The target is an ester cyclase from Actinomycetota.

Target sequence: MSDTSPLATNRVAAPVDVVTRFLNDVINGGDFGLIDELWAADMAWHGGSLGEYHGREQWKAINTHAATAFSDMHLTVHDIVAEAEKVAVRFTNSGRHTGPFMGVPATGKQVEWLGIGIYTVRAGKIVDAWFGEDMLGLLLALGAITLPTATA

Starting minibinder sequence: SKELRQAIEKLIKMMAEQAEFLIKKMAEAGSPLAKELKAKYEDYLAKIDDLLENLPADDETDEALLKEIFKFGLDILKLKKAFKKEMKRRQ

In silico complex, binder last:
Amino acid sequence: MSDTSPLATNRVAAPVDVVTRFLNDVINGGDFGLIDELWAADMAWHGGSLGEYHGREQWKAINTHAATAFSDMHLTVHDIVAEAEKVAVRFTNSGRHTGPFMGVPATGKQVEWLGIGIYTVRAGKIVDAWFGEDMLGLLLALGAITLPTATA
Amino acid sequence: SKELRQAIEKLIKMMAEQAEFLIKKMAEAGSPLAKELKAKYEDYLAKIDDLLENLPADDETDEALLKEIFKFGLDILKLKKAFKKEMKRRQ
Repeated sequence: MSDTSPLATNRVAAPVDVVTRFLNDVINGGDFGLIDELWAADMAWHGGSLGEYHGREQWKAINTHAATAFSDMHLTVHDIVAEAEKVAVRFTNSGRHTGPFMGVPATGKQVEWLGIGIYTVRAGKIVDAWFGEDMLGLLLALGAITLPTATA
Repeated sequence: SKELRQAIEKLIKMMAEQAEFLIKKMAEAGSPLAKELKAKYEDYLAKIDDLLENLPADDETDEALLKEIFKFGLDILKLKKAFKKEMKRRQ
């Protein structure tokens, strides 16, 4: 079989496809080696449960740490909206808190917390991502913090 | 940068907490994985100590530290998964 066609559909991956691969294969599938393929070396990560980070190697180290603190981690995608190089994702993270995380000893609790992320994809790689995640909800669920009493 | 080095040092501390917790849980269960993870943890610590003690505090050293942290993180995840599978088989 000969493949000499210039009509091959293998072009730079669409932004939504890059982000979808990251969520499915890395976050849900645990293939953290794919980060080198999916993220730019000088990427930026802003906000969310992982904070503010610059550079793919820093991101990789931090992401694997977060992954070690929970069992059965799963990111459920609720919405994806894409426009040009931007991809917005509304999601829920879930997992059981079975290892130390951010100074909180393992609680054994099953937790869920929502988030929104906006990714910028260029030349088939994610170069930038901004997140808002419900960290208050997570910390409350873990018993790490309590809300002030609303009445006396 | 100074900010990056501080973040790396925090990660090293957090990874140590994760590793020690998991080794303890494996040992309490009588799992042979405790020895395997402990060996990888000791090798990781030796590599981290060498980089911190014997190389200048520059970007190249910081990148090497992050790579070692990542590699060990993968070891933890792999052995944690194996431990979970072992515990299921016992029940």

All structures and binding effects described here are computational predictions, not experimental measurements.

The first step, Leu77Met in helix 3 of the binder, leaves predicted affinity about the same. Leucine lies against the target's Phe32, Ala67 and Thr68, and methionine keeps Phe32 and Ala67 but loses Thr68. Both side chains are nonpolar and similar in size, which probably explains the tolerance. The starting design remains the template, the best design so far, against which a change is judged.

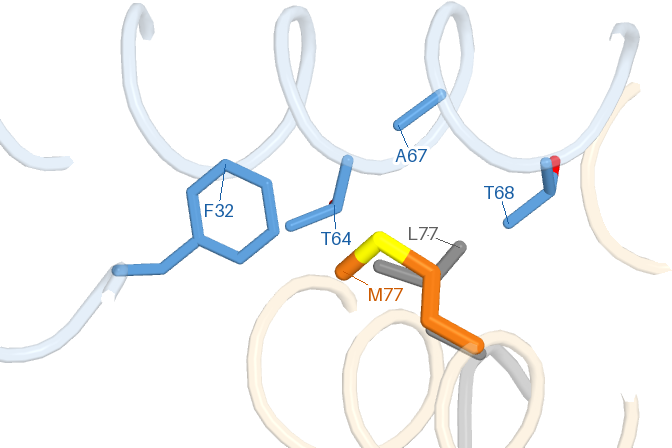
Leu77Met beside the target's Phe32, Ala67 and Thr68, with the old side chain in gray, the new one in orange and target residues in blue. These views use one predicted model apiece and draw its polar contacts as dashes; the text goes by what most predictions agree on, which may be fewer bonds.

Next comes Gln18Arg, in helix 1, and the predicted effect is negative. Glutamine rests against the target's Thr68 and the loop residue Pro100. The arginine variant cannot be placed reliably on the target, so its contacts are unknown. A longer, charged side chain may be hard to accommodate here. Gln18 stays.

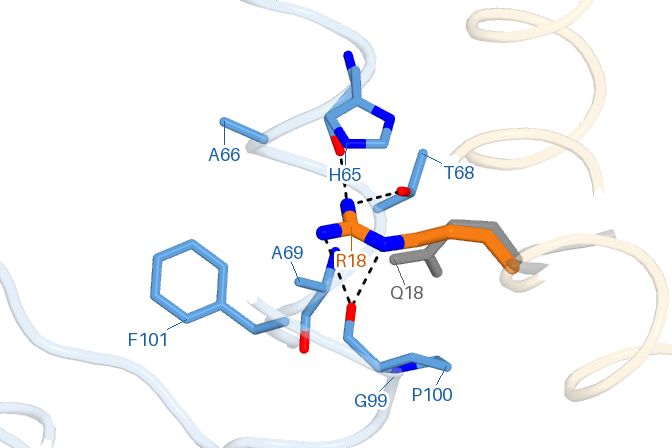
Gln18Arg near the target's His65, Thr68 and Pro100.

Leu77Asp is expected to reduce affinity greatly. No dependable bound structure emerges, but leucine's surroundings suggest a reason. The ring of the target's Phe32 and the methyl groups of Ala67 and Thr68 offer nothing to offset the cost of stripping water from a carboxylate. The template keeps its leucine.

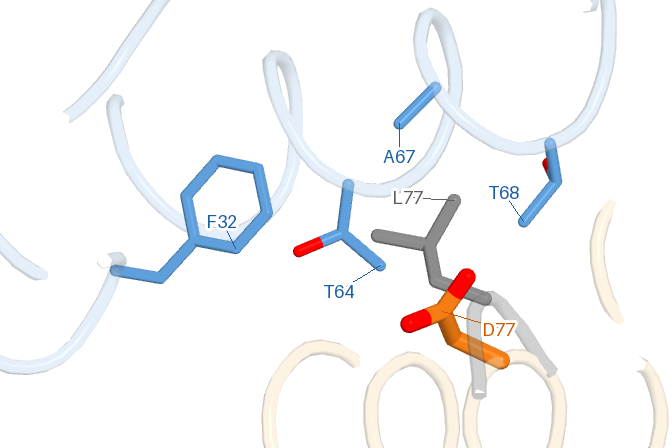
Leu77Asp with the target's Phe32, Thr64, Ala67 and Thr68.

With Lys80Thr, in helix 3, the design ranks far lower. Lysine donates hydrogen bonds to the backbone of the target's Thr68 and to Thr98, linking the binder to both a helix and a loop. The variant's position on the target is uncertain. Threonine can also form hydrogen bonds, but it is probably too short to reach these partners, and the change is discarded.

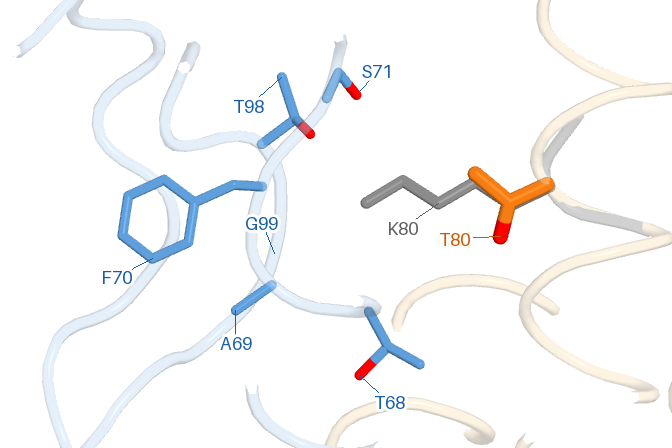
Lys80Thr, laid onto the earlier design's pose, near the target's Thr68 and Thr98.

Leu11Lys, in helix 1, is disfavored by the calculation. Leucine contacts the target's Ile62 and His65, whereas lysine retains only Ile62. Elsewhere, the binder's Met15 loses His65, its Glu63 moves away from the target's Glu57, and its Phe70 gains the target's Ala61. A slender, charged chain seems a poor replacement for the branched hydrocarbon covering this part of the target helix, so Leu11 is retained.

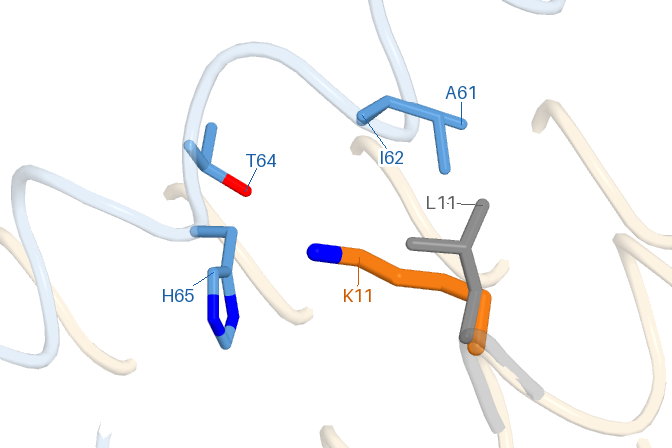
Lys in place of Leu at binder position 11 (Leu11Lys), beside the target's Ala61, Ile62 and His65.

Met14Leu, one turn along the same helix, is expected to enhance affinity substantially. Both residues lie against the target's His65, so the contacts alone do not explain the difference. Leucine has fewer rotatable bonds than methionine and suits helices well, and it may meet the histidine ring with a better fit and less loss of freedom. This variant becomes the template.

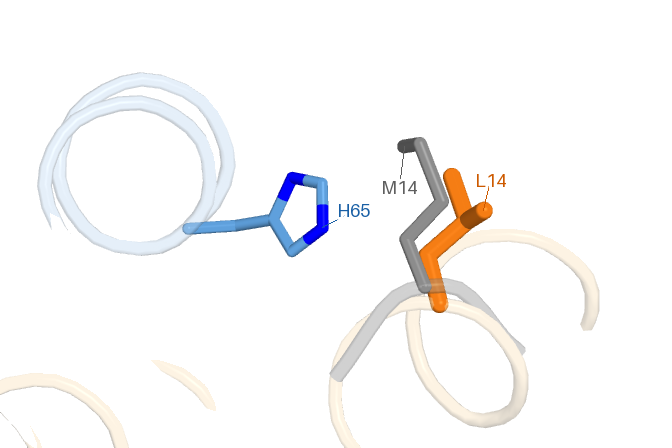
Met14Leu next to the target's His65.

The following step, Glu63Asp in helix 3, is far inferior by the score. The binder's glutamate touches the target's Glu57, even though this brings like charges close together. Aspartate keeps the charge on a shorter chain, and the variant has no trustworthy bound arrangement. Lost reach or aspartate's weaker preference for helices could contribute, but the cause is unresolved. Glu63 remains.

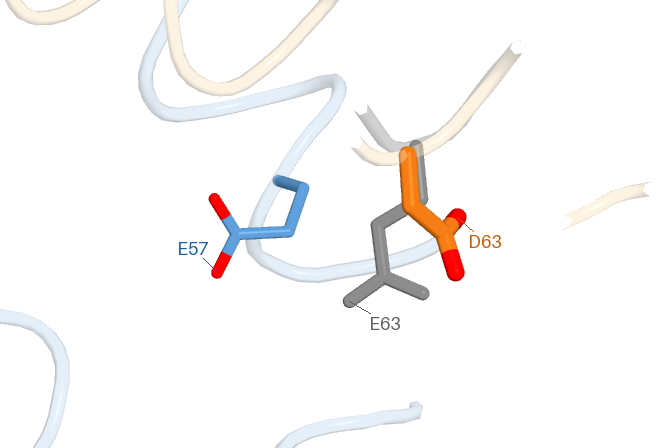
Glu63Asp, laid onto the earlier design's pose, opposite the target's Glu57.

For Ile76Ser, also in helix 3, the predicted effect is strongly negative. Isoleucine presents a sizable nonpolar surface to the target's Thr68. The model cannot settle where the serine variant sits. A small polar residue would presumably leave the threonine less covered and might also loosen the binder's own packing. The template is unchanged.

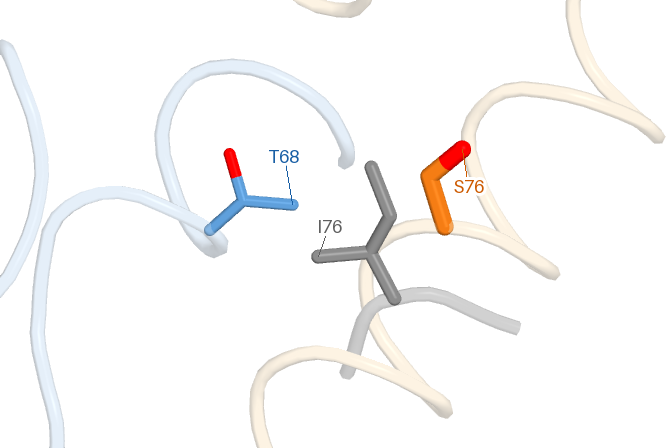
Ile76Ser, laid onto the earlier design's pose, near the target's Thr68.

Leu14Val ranks far below the template. Valine still touches the target's His65, and the binder's Gln18 gains a hydrogen bond to the target's Thr68. However, the binder's Leu11 loses the target's Ala61, and its Glu17 loses Pro100. Valine is shorter than leucine, and branching next to the backbone makes it less suited to a helix, so it may alter how helix 1 is seated. Methionine, leucine and valine are all nonpolar and all reach His65, which suggests that shape decides among them. Leu14 is kept.

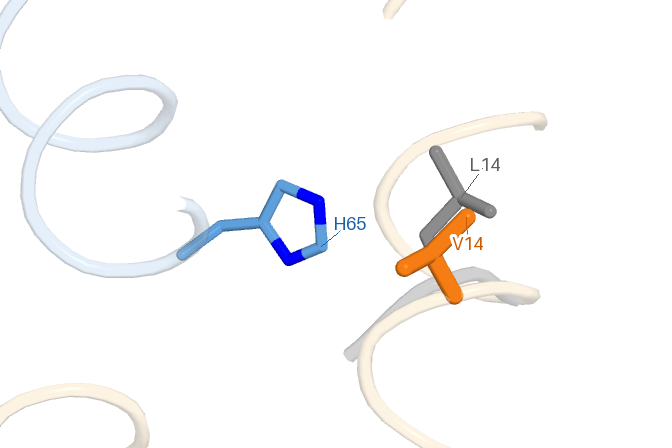
Leu14Val next to the target's His65.

Ala7Gln, in helix 1, is favored by the calculation. Alanine only grazes the target's Gln58, while glutamine extends far enough to form a hydrogen bond with it. Amide groups can both donate and accept hydrogen bonds, and this added polar pairing is the likely source of the gain. The template now carries Ala7Gln + Met14Leu.

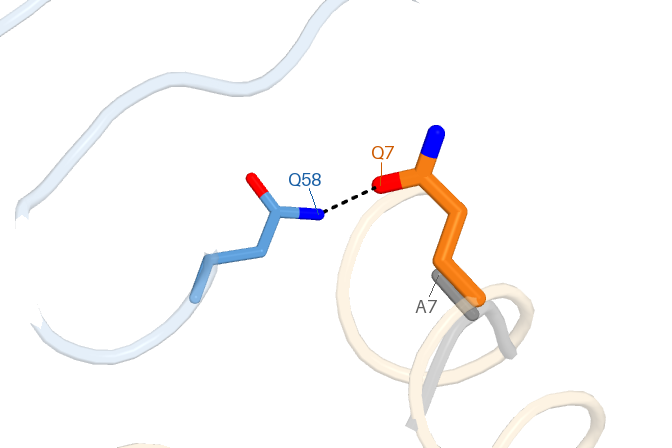
Ala7Gln facing the target's Gln58.

Leu77Trp is expected to reduce affinity sharply. Tryptophan keeps leucine's contact with the target's Phe32, but trades Ala67 and Thr68 for Gly29 and Gly30. The binder's Glu63 also parts from the target's Glu57. The large ring system appears not to fit the space that leucine fills. Taken with the methionine and aspartate results, this points to a site for a medium-sized nonpolar residue, and Leu77 stays.

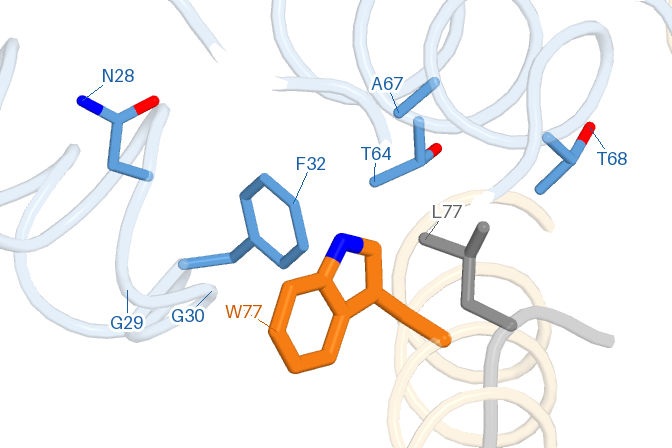
Leu77Trp with the target's Gly29, Gly30, Phe32, Ala67 and Thr68.

Gln18Arg, made this time on the current template, is far inferior by the score. Here glutamine lies against the target's Thr68 and Pro100 and forms a hydrogen bond to the backbone of Pro100. Arginine keeps that bond, adds others to Thr68 and to the side chain and backbone of His65, and rests against His65, Ala69 and Pro100. Farther away, the binder's Lys84 loses its close packing with the target's Asp72 and comes near the like-charged Arg96.

A richer set of contacts therefore need not mean higher predicted affinity. Enclosing a bulky, charged group may cost more than its hydrogen bonds repay, which would fit the loss on both templates, and the shift at Lys84 may add to it here. Gln18 is again retained.

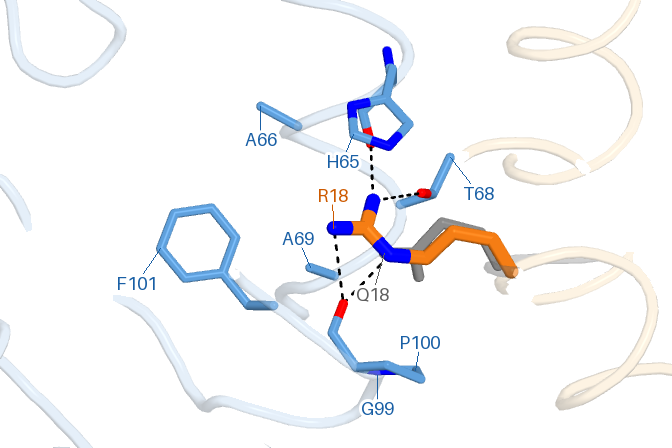
Gln18Arg among the target's His65, Thr68, Ala69 and Pro100.

The calculation strongly disfavors Leu66Tyr, in helix 3. Leucine contacts the target's Glu57 and Gln58. Tyrosine keeps both, reaches Ala61 and forms a hydrogen bond with Gln58, but the binder's Leu4 loses its own contact with Gln58. Since the binder's Gln7 uses that residue as well, an aromatic ring may crowd a spot where helices 1 and 3 both meet the target. The change is not carried forward.

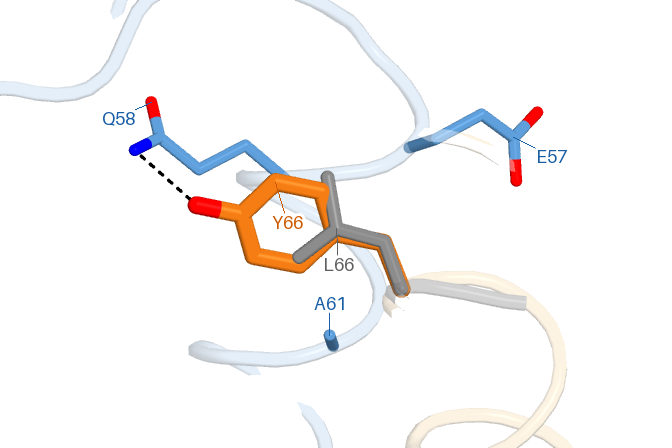
Leu66Tyr beside the target's Glu57, Gln58 and Ala61.

Glu63Met has a large negative predicted effect. Methionine preserves the contact with the target's Glu57 and removes the close pairing of negative charges, while the binder's Gln18 gains a contact with the target's His65. These contacts do not account for the loss. Neither keeping the charge with aspartate nor keeping a long chain with methionine is enough, so glutamate may have a role that needs both, perhaps within the binder itself. It stays in the template.

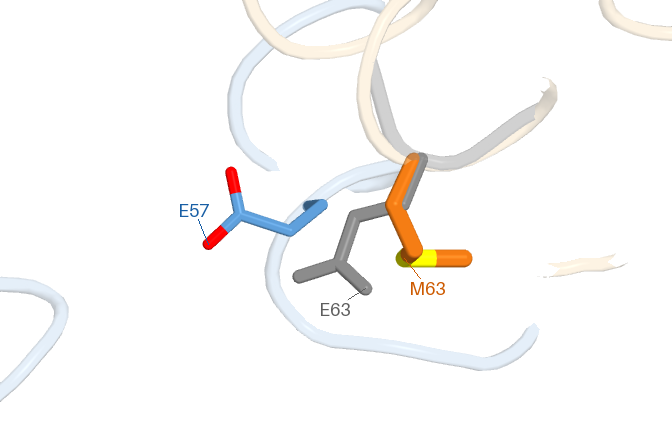
Glu63Met opposite the target's Glu57.

With Lys80Ser, predicted affinity falls steeply. As with threonine, the bound structure is too uncertain to read. Serine's hydroxyl sits close to the backbone and probably cannot replace lysine's hydrogen bonds to the target's Thr68 backbone and Thr98. Both substitutions remove length and positive charge together, so they do not reveal which matters more. Lys80 is kept.

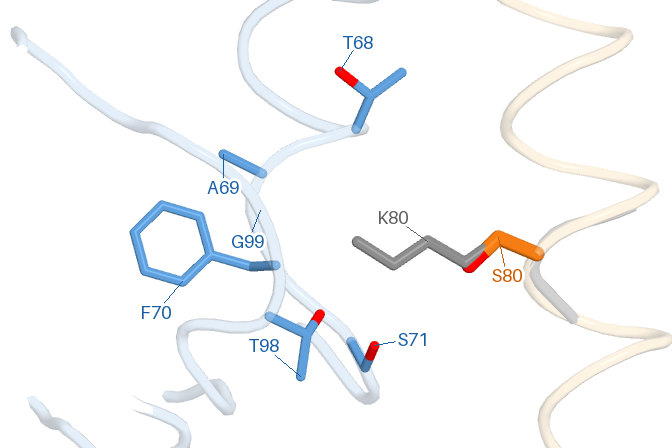
Lys80Ser, laid onto the earlier design's pose, near the target's Thr68 and Thr98.

The best design overall is Ala7Gln + Met14Leu. It ranks far above the starting design, and its interface is predicted with confidence.

Final sequence: SKELRQQIEKLIKLMAEQAEFLIKKMAEAGSPLAKELKAKYEDYLAKIDDLLENLPADDETDEALLKEIFKFGLDILKLKKAFKKEMKRRQ

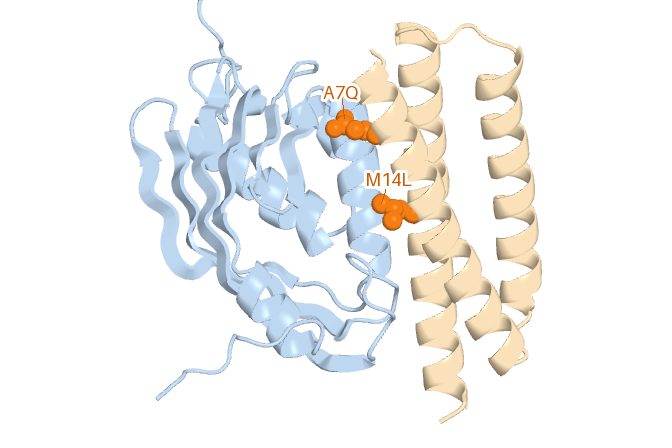
The whole final complex, with the target in pale blue, the binder in pale orange and the side chains that differ from the start as orange spheres.

Against this target, the predictions favor a binder that lays helices 1 and 3 along the target helix running from Glu57 to Ala69 and covers it with medium-sized nonpolar side chains. Leucine suits binder position 11, against the target's Ala61, Ile62 and His65, and position 14, against His65. It also suits position 66, beside Glu57 and Gln58. Isoleucine at 76 covers the target's Thr68, and leucine or methionine at 77 meets Phe32 and Ala67.

The favored polar residues are long enough to reach specific partners: glutamine at 7 for the target's Gln58, glutamine at 18 for the Pro100 backbone, and lysine at 80 for the Thr68 backbone and Thr98. Glutamate is preferred at 63 despite the nearby negative charge. Other modelled contacts were not probed by substitution, including those of the binder's Phe21 with the target's Gly99, Pro100 and Ala106, its Phe70 with Phe32, Lys60 and Thr64, and its Lys84 in a salt bridge with Asp72.

The calculations argue against lysine at 11, aspartate at 77 and arginine at 18, against short replacements at 14, 63, 76 and 80, against methionine at 63, and against large aromatic rings at 66 and 77. They favor side chains whose size and shape suit the site, even over alternatives that make more contacts.